# Fitting a minibinder to a thioredoxin-like domain

A tryptophan sits in a loop of the target, a spermatogenesis-associated protein 20-like TRX domain-containing protein. Nearby lie an arginine, an aspartate and a stretch of largely nonpolar helix. Our starting point is an 88-residue helical minibinder modelled against this surface.

Target sequence: MTNRLAREPSPYLRQHADNPVDWYPWGDEAFRKAREEDKPLFVSVGYATCHWCHVMERESFGDDEAAALLNDVCVPVKVDREERPDVDGLLMAVSQVMNGSGGWPLNVLLTPAGLPFFAATYLPKRDLRACLWS

Starting binder: MYKFFKKKFDIPISDFWNKLMDLSKSYPEIKNSEDKDEYIKELEDLIVELAEKLKEEKKKGGKNSKAIKQLKIFLKVAKKNLKIIEKR

The two are predicted to dock like this:
């Protein structure tokens, strides 16, 4: 099944179009869905040549069980840092505030109002599931 | 690092975060030079507000070092975003 990223101009975003994750691009539609469904946004930032971004995609975002959990508990949003360096910079600031460091892939949870409450870099599938389950 | 964290943002700073978030959400909706000029103006105004608030917090003798650190980070982001939109 393809998701809505298939129509995005970013090759990196289109790479995720066949993930079982119901990805949204960063934008008003994703935030409206989060408010209407009272779910946090799970925002993942990466870029096309990022090794660990590819590893996380293969192991987690391409996994049916992990994707089902993501789709159930949050509004998943995928960001290409090369397309949206402004969003990349904003979310990297969250990681620096919360963790003292940052990197890619960068994963951030936001409330529907857009307030961050979690930030991490690469998460293996086990840790992603633990993060979302709580 | 990747553990779920409680909210860590200082509440007085959340207004600046919200403005940056609103700008990031409106960025793809810029259709013409008027939209771009308006975006730049809002960003420039935000940079001024951040710089003024940072100056205020430093005058308090640095007692709220979390706020000072966060304001510096937000100011850096706002300035970077200004450079990004100016090139668009």
């Amino acid at each position: 099944m393809t998701n809505r990223l298939a129509r995005e101009p970013s090759p990196y975003l289109r790479q995720h179009a066949d993930n079982p994750v119901d990805w949204y691009p960063w934008g008003d539609e994703a935030f409206r869905k989060a408010r209407e469904e009272d779910k946090p946004l799970f925002v993942s930032v990466g870029y096309a040549t990022c090794h660990w971004c590819h590893v996380m995609e293969r192991e987690s975002f391409g996994d049916d069980e992990a994707a089902a959990l993501l789709n159930d508990v949050c509004v998943p949003v995928k960001v290409d840092r090369e397309e949206r360096p402004d969003v990349d910079g904003l979310l990297m600031a969250v990681s620096q505030v919360m963790n003292g460091s940052g990197g890619w892939p960068l994963n951030v949870l936001l409330t529907p109002a857009g307030l961050p409450f979690f930030a991490a870099t690469y998460l293996p599938k086990r840790d992603l599931r633990a993060c979302l389950w709580s | 690092m990747y553990k779920f964290f409680k909210k860590k943002f200082d509440i007085p700073i959340s207004d600046f975060w919200n403005k940056l978030m609103d700008l990031s959400k409106s960025y793809p909706e810029i259709k013409n030079s008027e939209d771009k000029d308006e975006y730049i103006k809002e960003l420039e105004d935000l940079i001024v507000e951040l710089a003024e608030k940072l100056k205020e917090e430093k005058k308090k003798g640095g007692k709220n070092s979390k706020a000072i650190k966060q304001l510096k980070i937000f100011l850096k982001v706002a300035k970077k975003n200004l450079k990004i939109i100016e090139k668009r």

All structures and binding effects here are inferred by computation, not observed in experiments. Each variant is made from, and compared with, the best design so far, which we call the template.

## The first two helices

Binder Phe4, in the first helix, rests against target Phe118. What happens to binding if we introduce p.Phe4Ile? Predicted binding stays put, and so does the template. Isoleucine finds no steady partner, and binder Tyr2 stops packing against target Asp127, so both contacts appear dispensable.

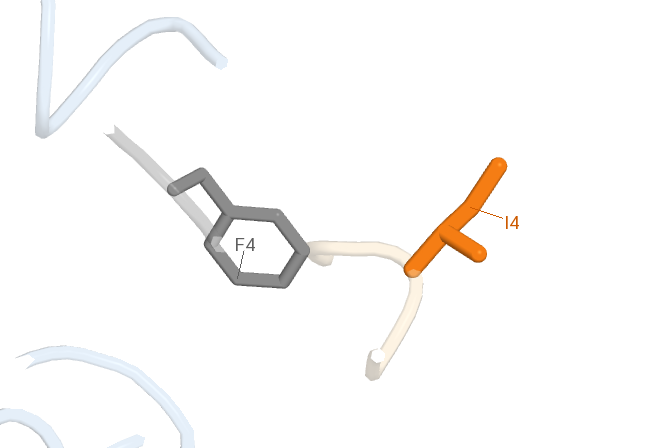
The p.Phe4Ile swap, with the old binder laid onto the new pose and no target residue near enough to draw; in the close-ups, old side chains are gray, new ones orange and target residues blue. The close-ups each come from a single predicted structure, whose polar contacts are dashed; the text counts only contacts that most of the models share.

In the binder's second helix, Asn18 grazes target Leu115, and Leu20 lies against target Leu90. Does p.Asn18Ile/p.Leu20Trp tend to improve or spoil binding? In the model it seems to do neither, so the template stands. Both new residues keep the old partners, while the pose shifts and binder Ser24 loses a hydrogen bond to target Trp26. Position 20 evidently has room for a larger nonpolar side chain, given some movement.

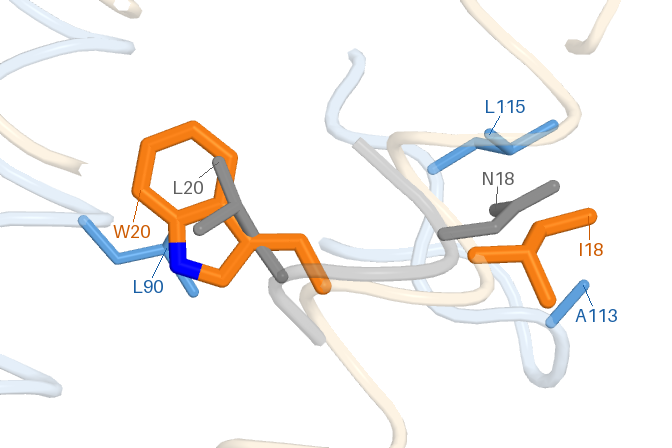
The p.Asn18Ile/p.Leu20Trp swaps with target Leu90, Ala113 and Leu115.

## The fourth helix and the edges of the site

The binder's fourth helix places Gln70 against target Val97 and Asn81 against target Asp86. Is p.Gln70Ile/p.Asn81Arg a gain, a loss or neutral? It is a predicted loss and is set aside. Isoleucine beside valine and arginine beside aspartate both sound reasonable, but the model finds no reliable pose, so we cannot tell which swap is responsible.

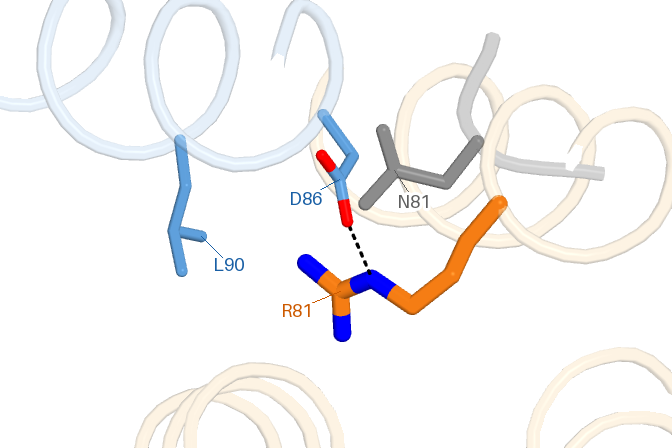
The p.Asn81Arg swap with target Asp86 and Leu90.

Binder Tyr2 touches target Leu123 and hydrogen-bonds to Asp127. Binder Phe5 skims the target around Phe117, and binder Lys25 leans on target Phe31. Would we regret ordering p.Tyr2Phe/p.Phe5Tyr/p.Lys25Arg? Not really: computed binding is about the same, and the template stays. On the binder, Phe2 only brushes target Ser134, Tyr5 has no steady partner, and Arg25 still meets target Phe31. The hydrogen bond from position 2 seems to contribute little.

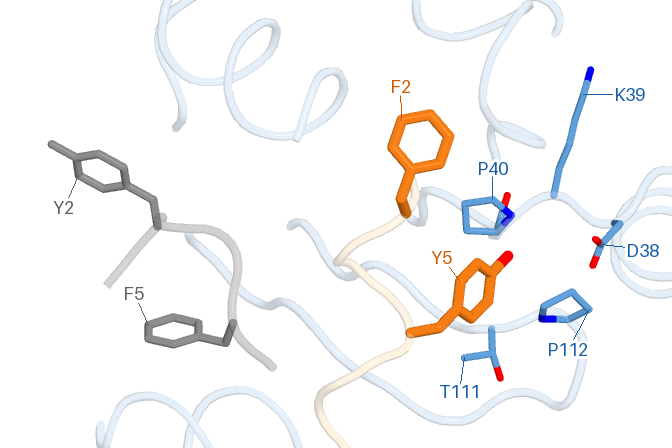
The p.Tyr2Phe/p.Phe5Tyr swaps, with the old binder laid onto the new pose, near target Asp38, Lys39, Pro40, Thr111 and Pro112.

Binder Glu29, in the second helix, has no lasting contact with the target. What does p.Glu29Asn do to the interaction? Nothing notable is predicted, and the swap is not kept. Asparagine is just as detached, which probably explains why removing the charge matters so little.

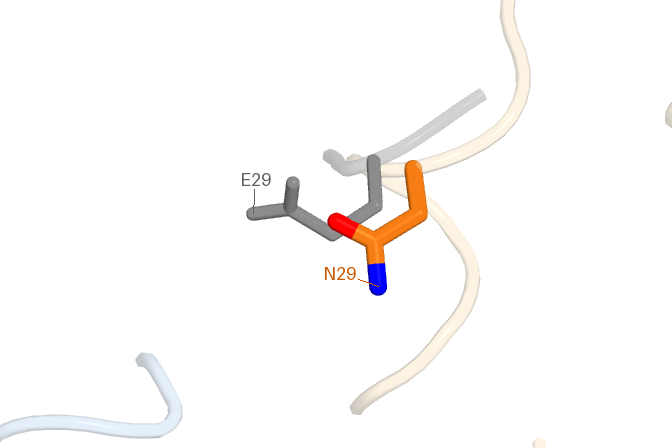
The p.Glu29Asn swap, with no target residue near enough to draw.

Binder Lys6 and Asn18 only skim target Phe117 and Leu115, respectively. What happens with p.Lys6Arg/p.Asn18Asp? Modelled binding holds level, leaving the template as it is. The new side chains are equally peripheral. Position 18 has now accepted both a nonpolar and an acidic residue, as we might expect of an exposed rim position.

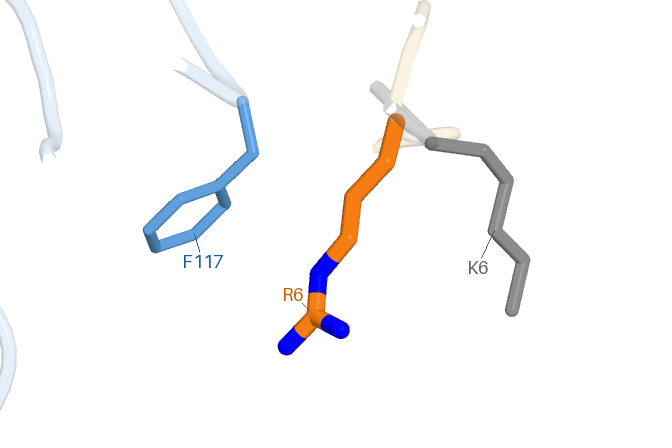
The p.Lys6Arg swap with target Phe117.

Met1, at the binder's tip, has no steady partner, while binder Val77 sits over target Gly89. Does p.Met1Leu/p.Val77Thr help or hurt? Apparently neither, by the prediction, and it is not carried forward. Leu1 reaches target Thr111 and Phe117, and Thr77, similar to valine in shape, meets target Leu90. The binder's first helix and adjoining loop trade some contacts for others, perhaps leaving no net benefit.

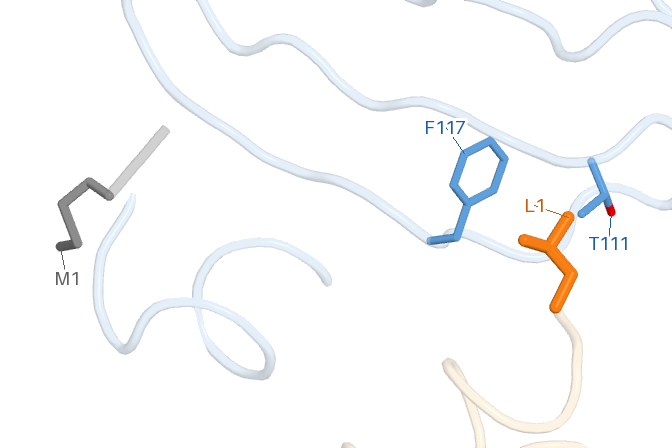
The p.Met1Leu swap, with the old binder laid onto the new pose, beside target Thr111 and Phe117.

Binder Tyr27 and Pro28 both lie against target Arg84, and binder Asn81 meets target Asp86. Should we call p.Tyr27His/p.Pro28Thr/p.Asn81Gly a gain, a loss or neutral? The calculation says a loss, so the template remains. No dependable pose emerges. A smaller ring may cover the arginine less well, and glycine may loosen the fourth helix, but neither effect is isolated.

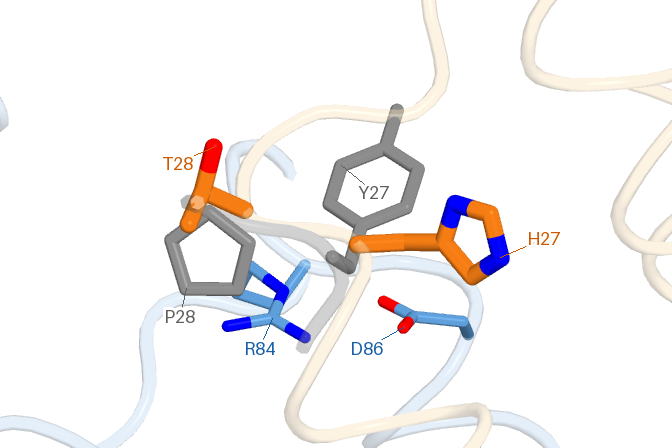
The p.Tyr27His/p.Pro28Thr swaps with target Arg84 and Asp86.

## The nonpolar middle

Binder Trp17 spans target Leu90, Val94 and Pro116 and hydrogen-bonds to the backbone of Gly114. Binder Lys8 has no steady partner, and Asn81 still adjoins target Asp86. Is p.Lys8Tyr/p.Trp17Val/p.Asn81Asp an order we would regret? No: it improves predicted binding and becomes the template.

The pose shifts. Val17 retains only target Pro116, Tyr8 reaches target Met98, and binder Met1 and Phe5 settle onto the target around Phe117 and Pro116. Removing the bulky tryptophan may let the binder seat differently, although the three swaps share the credit. Asp81 stays against target Asp86, a pairing of like charges that offers no obvious explanation for the gain.

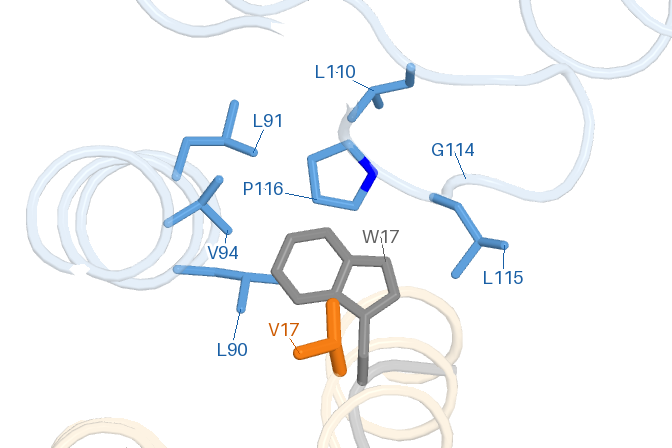
The p.Trp17Val swap with target Leu90, Leu91, Val94, Leu110, Gly114, Leu115 and Pro116.

Binder Leu20 still rests on target Leu90. What does p.Leu20Glu do to the interaction? It is predicted to loosen it severely, with no reliable pose, and is dropped. Pressing a carboxylate against leucine would strip away water without supplying a polar partner. Since tryptophan was tolerated earlier, nonpolar character seems to matter more here than exact size.

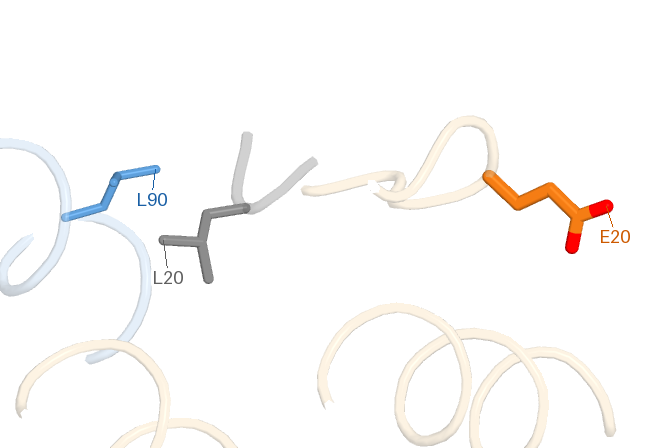
The p.Leu20Glu variant laid onto the template's pose, beside target Leu90.

## Around target Arg84 and Trp26

Binder Pro28 lies against target Arg84. Suppose we introduce p.Pro28Ser: what happens to binding? Predicted binding increases, and this variant is the new template. Serine hydrogen-bonds to the arginine, which proline's hydrocarbon ring cannot do. A small hydroxyl group appears well matched to this spot.

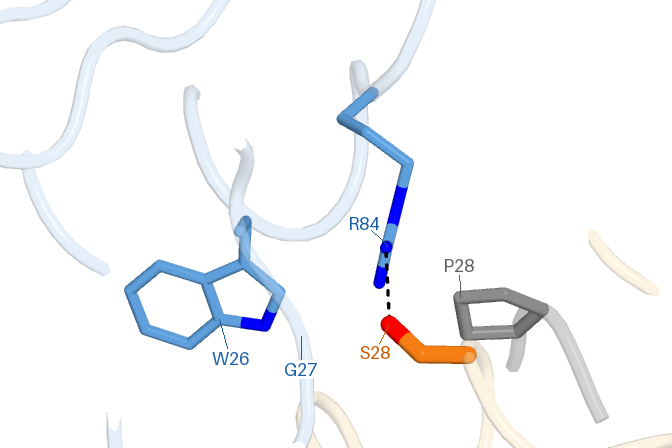
The p.Pro28Ser swap with target Trp26, Gly27 and Arg84.

With binder Ser28 now bonded to target Arg84, does p.Ser28Asn tend to improve or spoil binding? In the model it spoils it badly, so serine stays. Asparagine hardly reaches the arginine, and binder Val17 and Ile84 lose their contacts with target Pro116 and Asp86, respectively. Polarity alone is evidently insufficient: the larger amide probably cannot adopt the geometry that serine does.

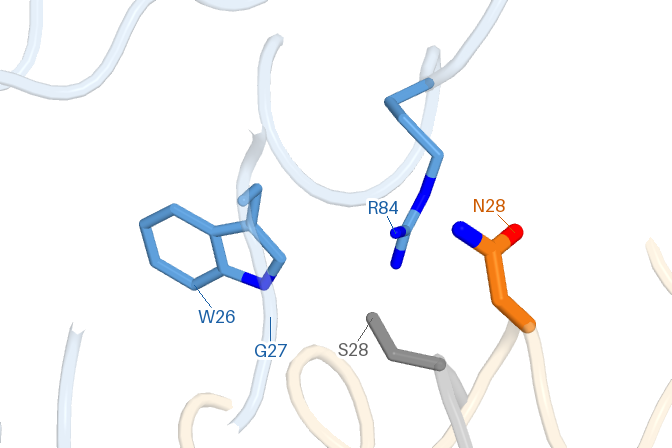
The p.Ser28Asn swap with target Trp26, Gly27 and Arg84.

## Aromatic rings on both sides

Binder Phe5 now covers target Pro116, while Phe9, in the following loop, lies across target Val94, Val97 and Met98. Is p.Phe5Trp/p.Phe9Thr a gain, a loss or neutral? It is a large computed loss and goes no further. The model cannot place the binder with confidence. Threonine is probably too small to cover that nonpolar patch, though crowding by tryptophan could also contribute.

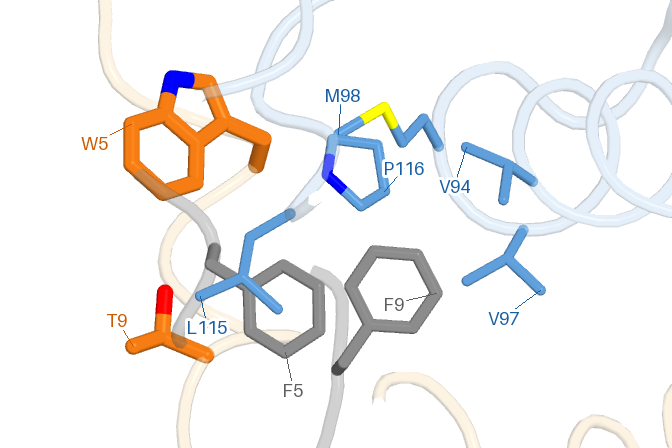
The p.Phe5Trp/p.Phe9Thr variant laid onto the template's pose, with target Val94, Val97, Met98, Leu115 and Pro116.

Binder Lys25 leans on the ring of target Phe31. Would we be sorry to have ordered p.Lys25Ile? No: predicted binding improves, and the variant takes over as template. Isoleucine fits against target Trp26, Asp28 and Phe31, and binder Ser28 gains a hydrogen bond to the backbone of target Trp26. A compact, branched hydrocarbon likely fills this aromatic corner better than flexible lysine or arginine.

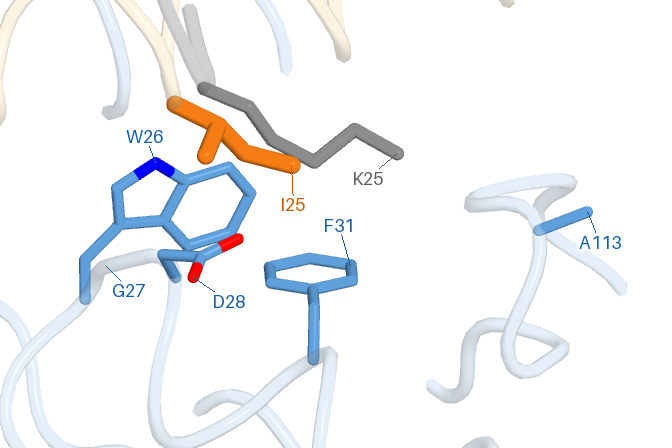
The p.Lys25Ile swap with target Trp26, Gly27, Asp28, Phe31 and Ala113.

Binder Ile25 occupies that corner, while binder Ile73 meets target Ala93 and binder Asp81 meets target Asp86. What does p.Ile25Tyr/p.Ile73His/p.Asp81Asn do to the interaction? It loosens it greatly in the model, so the template is unchanged. Tyr25 only grazes target Trp26, His73 only grazes target Gln96 and Val97, and Asn81 keeps the same partner. Binder Ser24 also loses its backbone hydrogen bond to target Trp26. Poorer fit where the isoleucines sat is a plausible cause, but the blame cannot be divided.

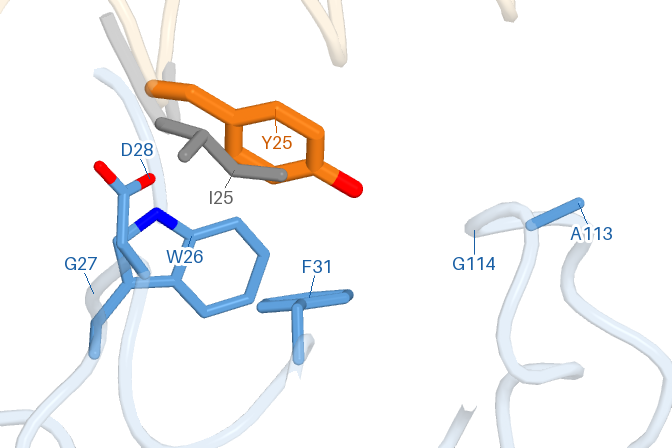
The p.Ile25Tyr swap with target Trp26, Gly27, Asp28, Phe31, Ala113 and Gly114.

Binder Met1 touches target Thr111 and Phe117, and binder Met21 reaches among target Trp26, Leu90, Leu91, Leu110 and Gly114. What happens to binding under p.Met1Ser/p.Met21Thr? It is predicted to increase, and both swaps enter the template. Ser1 keeps target Phe117, while Thr21 sits against target Trp26 and Phe31. The contacts shrink, so they do not readily explain the gain. A short side chain may nestle more easily beside the rings, but neither swap is tested alone.

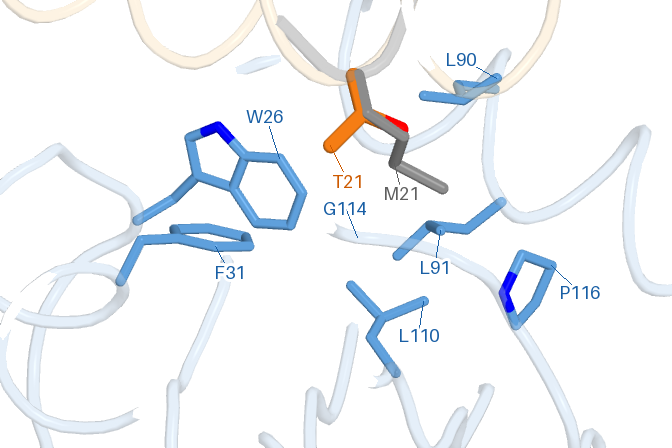
The p.Met21Thr swap with target Trp26, Phe31, Leu90, Leu91, Leu110, Gly114 and Pro116.

## Beside target Met98 and Leu115

Binder Tyr8 lies on target Met98. Does p.Tyr8Asn tend to improve or spoil binding? It seems to do neither in the calculation, and tyrosine is retained. Asparagine still touches the methionine, and binder Phe9 regains a contact with target Val94. The ring at position 8 therefore looks optional in this template.

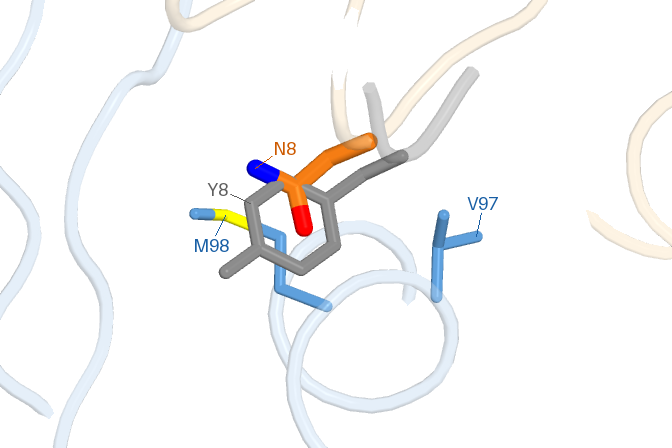
The p.Tyr8Asn swap with target Val97 and Met98.

Binder Tyr8, Val17 and Tyr27 touch target Met98, Pro116 and Arg84, respectively. Does p.Tyr8Glu/p.Val17Arg/p.Tyr27Lys count as a gain, a loss or neutral? It is a heavy predicted loss, with no trustworthy pose, and is discarded. Glu8 and Arg17 would bring charges to nonpolar surfaces, and Lys27 would face another positive charge. Any of these could be responsible.

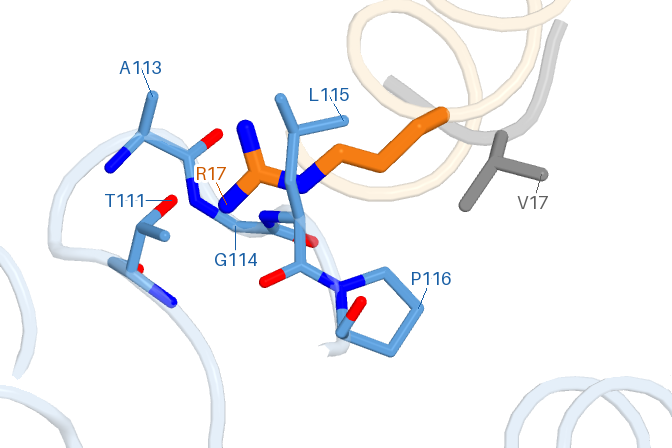
The p.Val17Arg swap, with the variant laid onto the template's pose, near target Thr111, Ala113, Gly114, Leu115 and Pro116.

Binder Ser14, in the second helix, just brushes target Leu115. Would we regret p.Ser14Asn? Not really: modelled binding is essentially unchanged, and the template stays. Asparagine makes the same glancing contact, suggesting that this position lies outside the core of the interface.

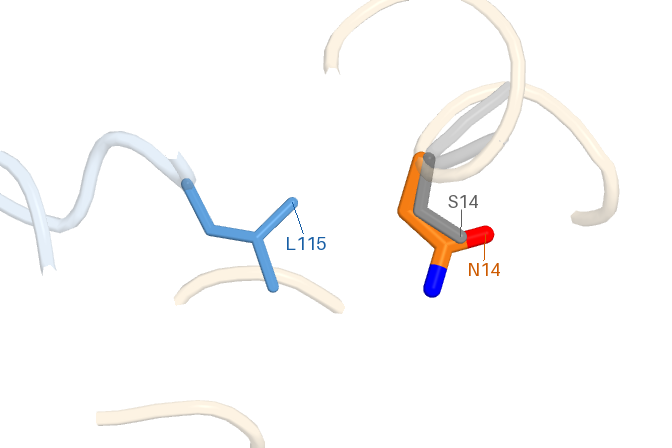
The p.Ser14Asn swap with target Leu115.

## What this target wants

The best design carries p.Met1Ser/p.Lys8Tyr/p.Trp17Val/p.Met21Thr/p.Lys25Ile/p.Pro28Ser/p.Asn81Asp. It is predicted to bind far better than the starting binder, and its interface is modelled with confidence.

Final binder: SYKFFKKYFDIPISDFVNKLTDLSISYSEIKNSEDKDEYIKELEDLIVELAEKLKEEKKKGGKNSKAIKQLKIFLKVAKKDLKIIEKR

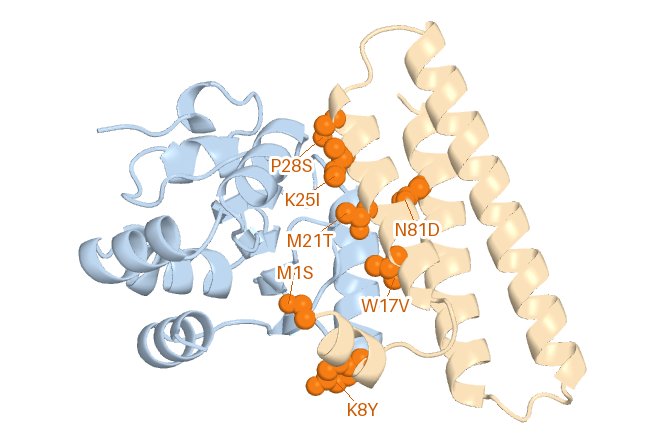
The whole final complex, with the target pale blue, the binder pale orange and side chains that differ from the start as orange spheres.

The predictions favor nonpolar cover for the middle of the site. Binder Leu20 covers target Leu90, while binder Ile73, Phe74 and Val77 line the target helix from Gly89 to Val97. Binder Phe5, Phe9 and Val17 gather around target Pro116, with Phe9 also reaching Val97 and Met98.

Near target Trp26 and Phe31, the predictions favor compact side chains: isoleucine at binder position 25 and, less certainly, threonine at 21. Serine at 28 supplies hydrogen bonds to target Arg84 and the Trp26 backbone. Binder Ser24 joins that network, and binder Tyr27 rests against the arginine. These single swaps at 25 and 28 are the clearest computed gains to attribute, while Val17, Thr21 and Asp81 are supported only in combination.

Binder positions 14, 18 and 29 appear tolerant, with little to gain from the swaps tried. The clearest things to avoid are glutamate at 20 and asparagine at 28. With less certainty, the predictions also discourage shrinking Phe9, putting rings in place of Ile25 and Ile73, and bringing charges to 8, 17 and 27.